The binder covers a surface where the target's strands meet a helix, with nonpolar side chains bordered by acidic ones and by arginines. The target is a DUF6894 domain-containing protein from the Rhizobium/Agrobacterium group, possibly a single domain of it.

Target sequence: MPRYYFNIIAGDGFRQDLEGTELPSLEDAKAEAIEDARALMSDAILLGQDISSRRLEICNEAGDVLLTVLFKDAIKPVA

Starting minibinder, 75 residues: ESPEARAARRALEAVKRSIEAQGDLTPEAERQLDEALRRPDASVEEAKDALRRVFPGSDLNVAFFLLQFRQFLRQ

Predicted complex (target, then binder):
Amino acid sequence: MPRYYFNIIAGDGFRQDLEGTELPSLEDAKAEAIEDARALMSDAILLGQDISSRRLEICNEAGDVLLTVLFKDAIKPVA
Amino acid sequence: ESPEARAARRALEAVKRSIEAQGDLTPEAERQLDEALRRPDASVEEAKDALRRVFPGSDLNVAFFLLQFRQFLRQ
């Protein structure tokens, strides 16, 4: 299975995933990134923090950015 | 020990190895993580609280290693 790397980019910093995760496809990696962004935002809200301005970059082993998932795009606004 | 506690311990052990591999495992961070790992009935929430204590001044580091904790917990 391909290995995907999930980097977090914030306004004031960057963390690179050196471990990676084997997943069947980029589509599965995107689905996981969306779930993870939701969970991280949920935890942050309980601590009074809004981290929705962050994003995940899904990379291959060579370091190419295959897809970007905005934290905001993992949730749907309601009126 | 419940299945949830066993999974949380294994995931926290994996995160500790990742923290070390990234050069972020200070002696204090190691003491905090080892104390959490010695508890017989760690929960998912207690493991996450331990990670927050390891990086008290960096919400980005906390978010990143919580992300890794979730990934290891799934495995």

All structures and binding effects here are computed rather than measured. Each round makes one replacement in the working design, the best binder so far, and only improvements carry forward.

Is Q71R, in the binder's fourth helix, harmful or helpful?

Result: Harmful, the prediction says. Gln71 only grazes the target, whereas arginine reaches target Phe6 and Thr21 and forms salt bridges with Glu32 and Asp36. However, binder Gln68, Phe72 and Arg74 lose contacts, which may outweigh those gains.

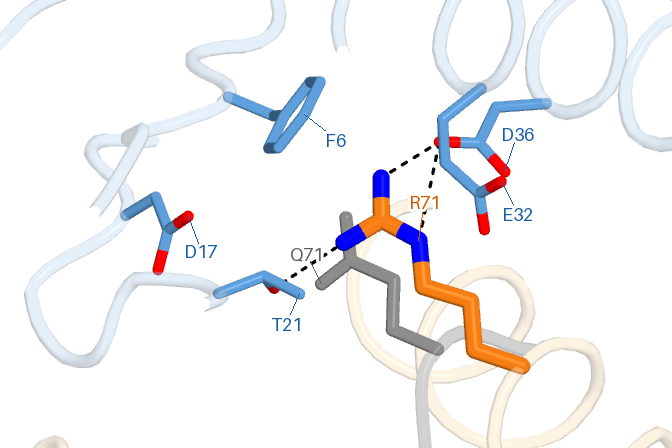
Q71R, with the old side chain gray, the new one orange, and target Phe6, Asp17, Thr21, Glu32 and Asp36 blue. These views use one predicted model apiece and draw its polar contacts as dashes; the text goes by what most predictions agree on, which may be fewer bonds.

Does R70T, one position earlier, reduce the binder's hold on the target?

Result: Yes, the predicted hold is greatly reduced. Arg70 pairs with target Asp36 and rests against Ala39. Threonine, short and uncharged, merely brushes Asp36, so this acidic patch seems to favor reach and positive charge.

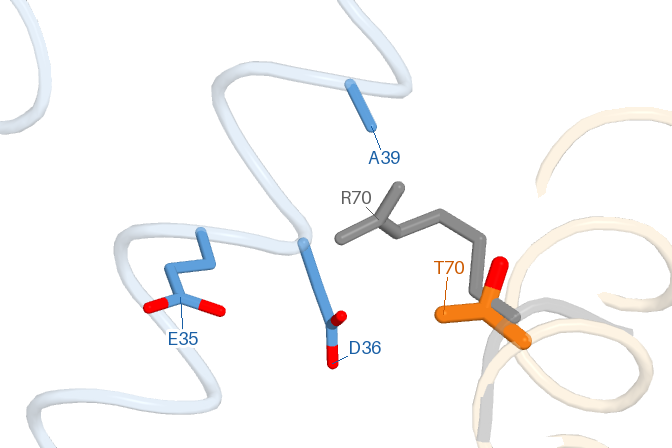
R70T beside target Glu35, Asp36 and Ala39.

Rank L60A, early in the fourth helix, against the working design: which binds more strongly?

Result: The working design, by a wide predicted margin. Leu60 lies across target Ile8, Ala10, Gly13, Phe14 and Arg15. Alanine trades that packing for a backbone hydrogen bond to target Asp12, probably leaving the site underfilled.

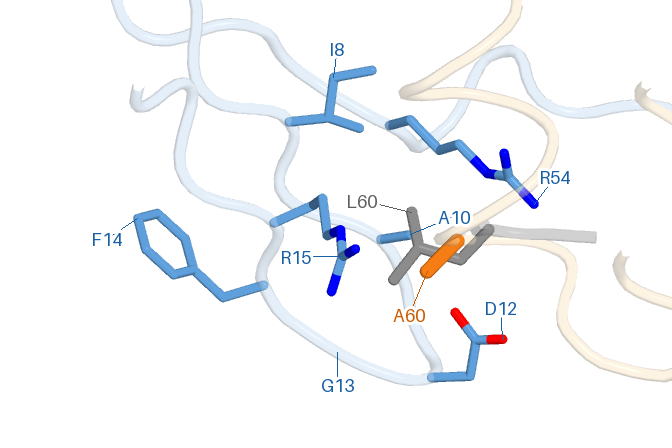
L60A with target Ile8, Ala10, Asp12, Phe14 and Arg15.

Is R52K, in the third helix, harmful or helpful?

Result: Very harmful, as modelled. Arg52 skims target Asp43 and Leu47, while lysine keeps the charge but finds no stable contact. Binder Leu67 and Gln71 actually gain contacts, so the size of the loss is unexplained.

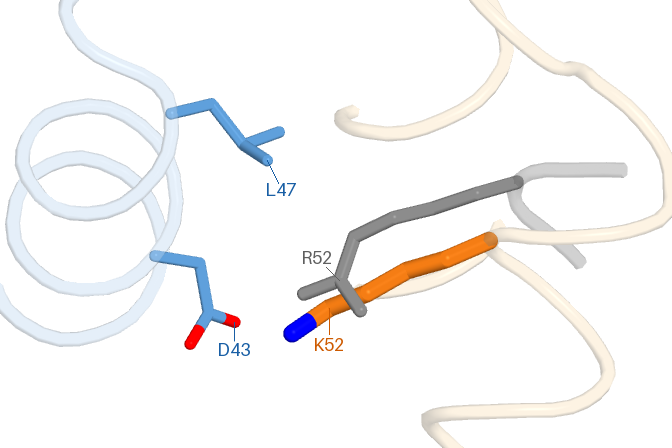
R52K near target Asp43 and Leu47.

May I ask whether L60W loosens the binder's hold?

Result: Yes, the computed hold is far weaker. Leucine's packing around target Ile8 and Phe14 gives way to an arrangement too uncertain to interpret. Tryptophan may simply be too bulky.

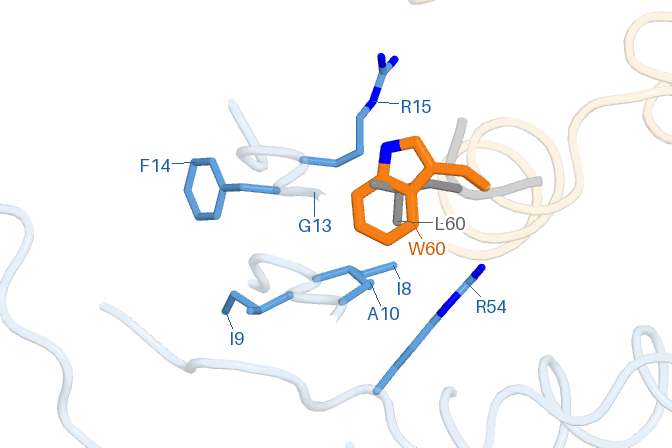
L60W with target Ile8, Ala10, Phe14 and Arg15.

Which binds more strongly, Q71N or the working design?

Result: The working design is predicted to be far stronger. The shorter amide still grazes target Glu32 and Asp36 but no longer approaches Phe6, Asp17 or Thr21. Binder Leu60 and Phe64 also lose some packing, which may contribute.

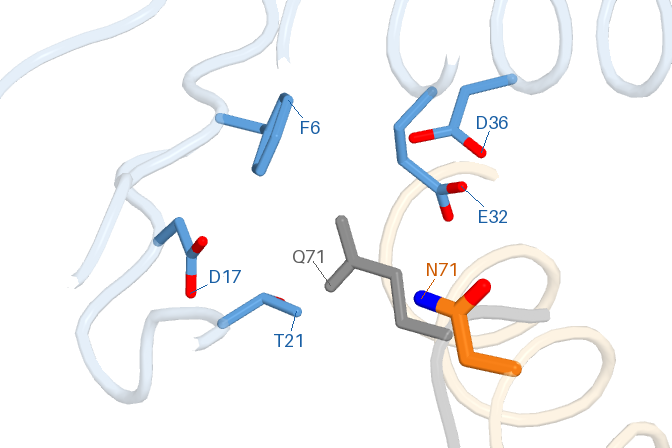
Q71N among target Phe6, Asp17, Thr21, Glu32 and Asp36.

Is Q71H harmful or helpful?

Result: Helpful, by prediction, and His71 joins the working design. Where glutamine hardly engaged, histidine packs against target Phe6, Glu32 and Asp36 and hydrogen-bonds to Thr21 and both acids. A compact polar ring seems to suit this partly aromatic, partly acidic site, although binder Arg74 loses its salt bridge to target Asp36.

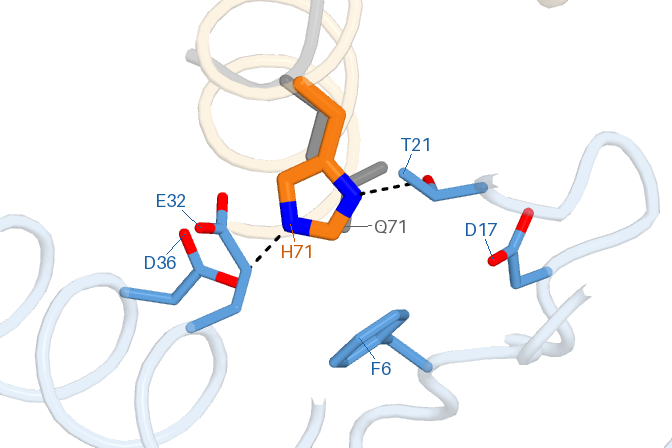
Q71H among target Phe6, Asp17, Thr21, Glu32 and Asp36.

Does G57D, in the loop before the fourth helix, reduce the hold?

Result: No, the predicted hold becomes firmer, and Asp57 is kept. Neither residue has a lasting target contact, so contacts do not explain the gain. Aspartate might restrain a loop that glycine leaves flexible.

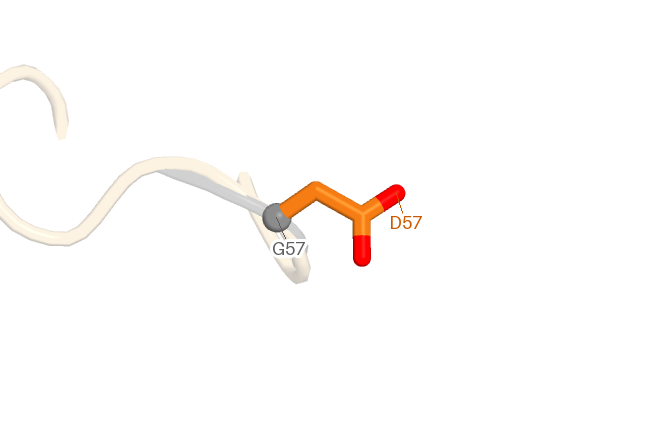
G57D, with no target residue close enough to draw.

How does L60R rank against the working design?

Result: Far lower in predicted binding. Arginine keeps leucine's contacts with target Gly13 and Arg15 but abandons Ile8, Ala10 and Phe14. A positive charge probably sits poorly on a nonpolar patch beside another arginine.

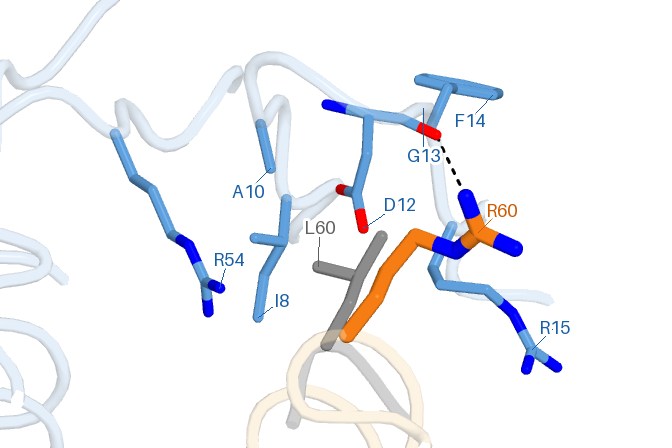
L60R with target Ile8, Gly13, Phe14, Arg15 and Arg54.

Is A63G, within the fourth helix, harmful or helpful?

Result: Harmful, as computed. Alanine's methyl group rests on target Leu40, while glycine scarcely reaches Leu40 or Ile8. Lost packing and a more flexible helix are both plausible causes.

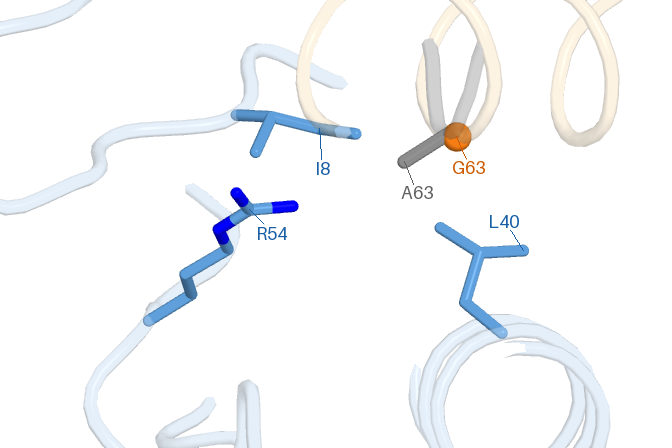
A63G near target Ile8, Leu40 and Arg54.

Does S18P, in the first helix, weaken the hold?

Result: No, the predicted hold is about the same. Serine contacts target Glu19, and proline contacts Leu18 instead. Binder Ala14 and Arg17 pick up target Glu19 while binder Gln22 and Phe65 lose contacts, so the changes may cancel. Ser18 stays.

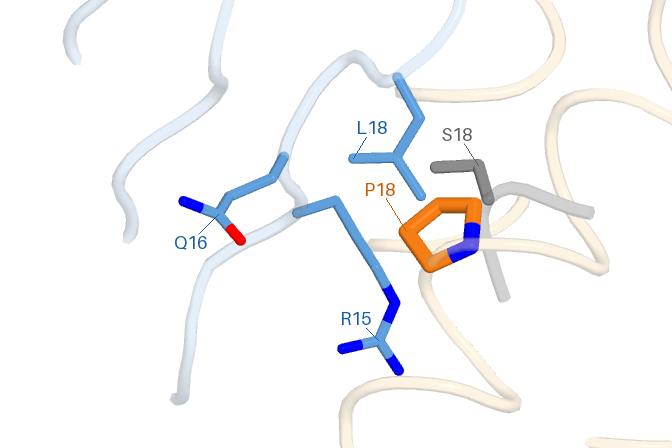
S18P near target Arg15, Gln16 and Leu18, with the old binder laid onto the new pose.

Rank L67P against the working design: which is stronger?

Result: The working design, by far, in the prediction. Leu67, midway along the fourth helix, nestles against target Ile8, Asp36 and Leu40. The proline variant cannot be placed reliably; it likely both sacrifices that packing and disrupts the helix.

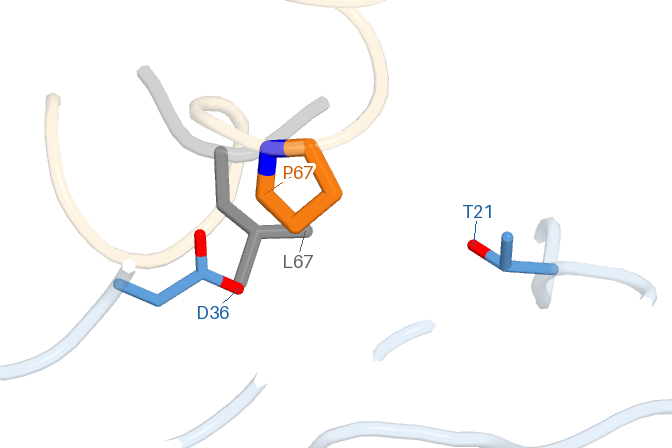
L67P near target Thr21 and Asp36, with the old binder overlaid on the new pose.

Is H71R harmful or helpful?

Result: Very harmful, by prediction. Like histidine, arginine reaches target Phe6 and Thr21, but it replaces the ring's packing against Glu32 and Asp36 with salt bridges. Binder Gln68 again loses its hydrogen bond to target Asp17. Fit appears to matter more than charge here.

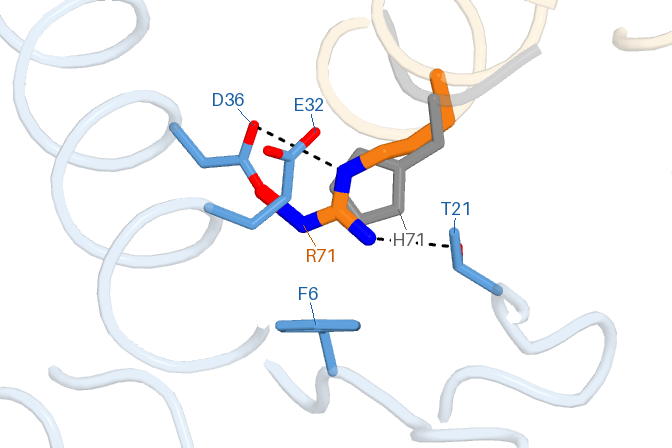
H71R among target Phe6, Thr21, Glu32 and Asp36.

Does D59G, at the start of the fourth helix, reduce the hold?

Result: Yes, the modelled hold falls sharply. Asp59 forms a salt bridge with target Arg54, which glycine only brushes. Losing that charge pair is the likeliest cause.

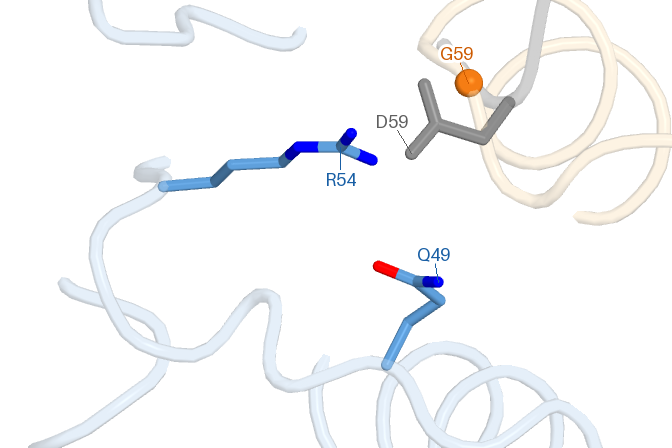
D59G near target Gln49 and Arg54.

Which binds more strongly, L60P or the working design?

Result: The working design is expected to bind far more strongly. Proline gives up leucine's whole patch, just skimming target Arg54, and binder Asp59 loses its salt bridge. Leucine's size and shape seem hard to replace.

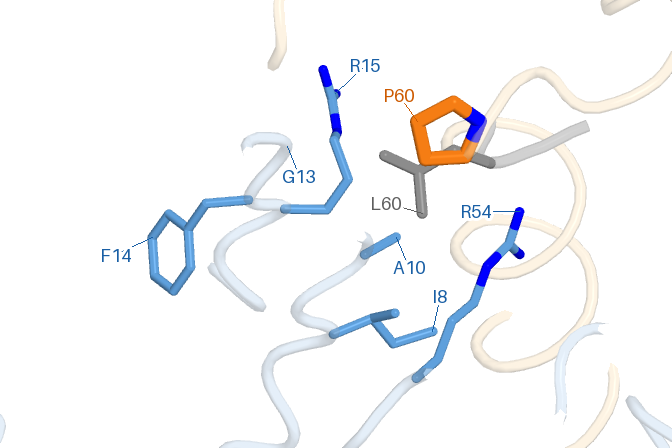
L60P with target Ile8, Phe14, Arg15 and Arg54.

Is Q75S, at the binder's C-terminus, harmful or helpful?

Result: Neither, as predicted, so Gln75 stays. Glutamine only grazes target Thr21, and serine makes no lasting contact. The position seems peripheral, even though binder Arg74 loses a salt bridge to target Glu35.

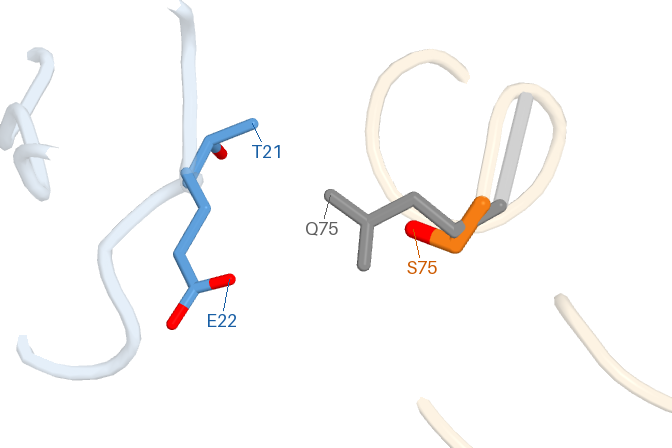
Q75S near target Thr21 and Glu22.

Does A29Q, in the second helix, loosen the hold?

Result: No, the predicted hold becomes firmer, and Gln29 is kept. Neither residue steadily touches the target, so the effect is presumably indirect. Binder Ala14 and Arg17 now engage target Glu19, and binder Ser18 switches to the backbone of target Gln16, while binder Gln22 and Phe65 lose some packing.

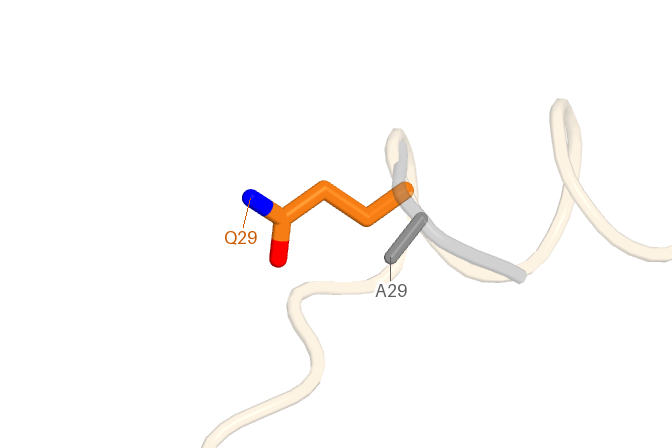
A29Q, with the old binder overlaid on the new pose and no target residue close enough to draw.

How does Q22M, in the first helix, rank against the working design?

Result: Far weaker in predicted binding. Gln22 hydrogen-bonds to the backbone of target Phe14 and Gln16 and lies against Phe14 and Arg15. Methionine, lacking the amide, settles on target Leu18, and binder Ala14, Arg17 and Ser18 lose their new contacts. The amide probably anchors this helix.

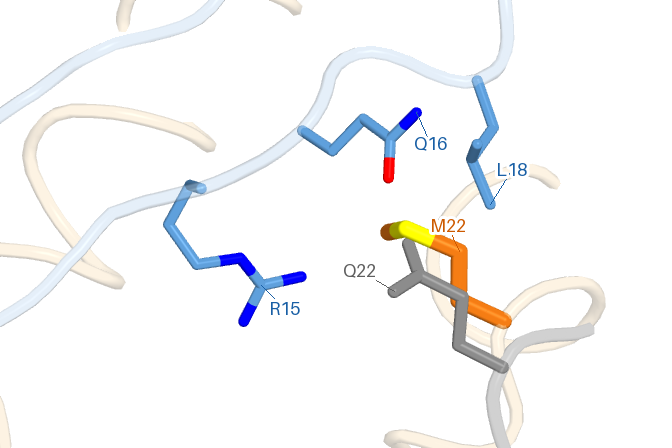
Q22M near target Arg15, Gln16 and Leu18, with the old binder overlaid on the new pose.

Is A63T harmful or helpful?

Result: Neither, as computed, so Ala63 stays. Threonine keeps alanine's contact with target Leu40, adds Ile8 and hydrogen-bonds to Arg54. Binder Leu60, Leu67 and Arg70 lose contacts, however, which may offset the additions.

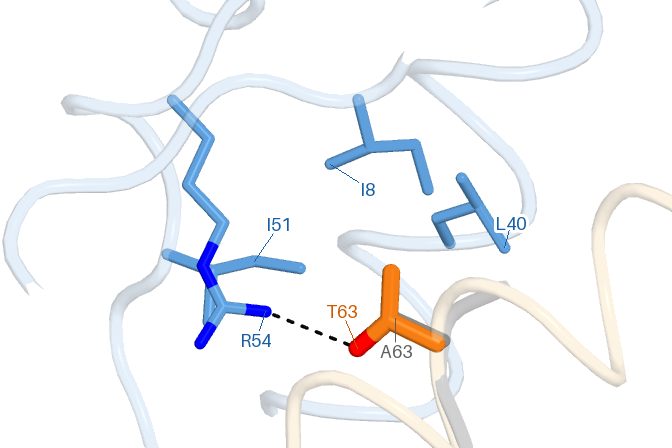
A63T near target Ile8, Leu40, Ile51 and Arg54.

The best design overall carries A29Q/G57D/Q71H. It is predicted to bind far better than the starting design, and its interface is modelled with confidence.

Final sequence: ESPEARAARRALEAVKRSIEAQGDLTPEQERQLDEALRRPDASVEEAKDALRRVFPDSDLNVAFFLLQFRHFLRQ

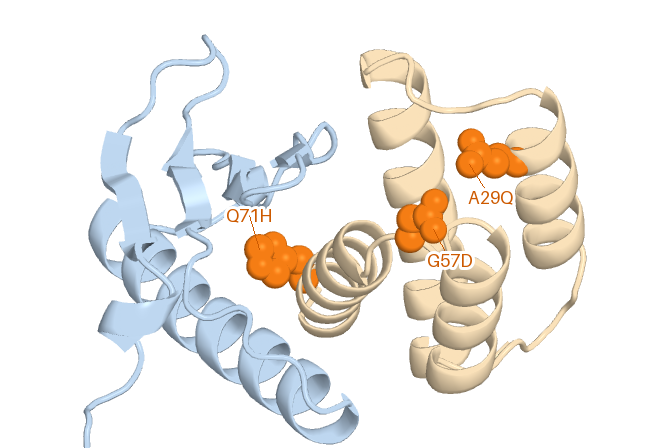
The final complex, with the target pale blue, the binder pale orange and the side chains changed by A29Q/G57D/Q71H as orange spheres.

What, then, does this target want? The predictions favor a fourth helix with a well-fitted nonpolar face: binder Leu60, Phe64 and Leu67 around target Ile8, and alanine or threonine at binder position 63 against target Leu40. Around that core they favor complementary charges, with binder Asp59 facing target Arg54 and binder Arg70 facing target Glu32, Glu35 and Asp36. At binder position 71 they prefer histidine, which both packs and hydrogen-bonds, and at 22 a glutamine that bonds to the target's backbone. Binder Gln29 and Asp57 also help, apparently indirectly.

The predictions disfavor shrinking, enlarging or charging binder Leu60, putting glycine or proline at the tested sites in the fourth helix, and removing the polar groups that anchor the interface. Even the conservative R52K fares badly. Nor do they reward added contacts alone: arginine at binder position 71 and threonine at 63 both touch more of the target than the starting residues, yet their neighbors lose contacts and predicted binding does not improve.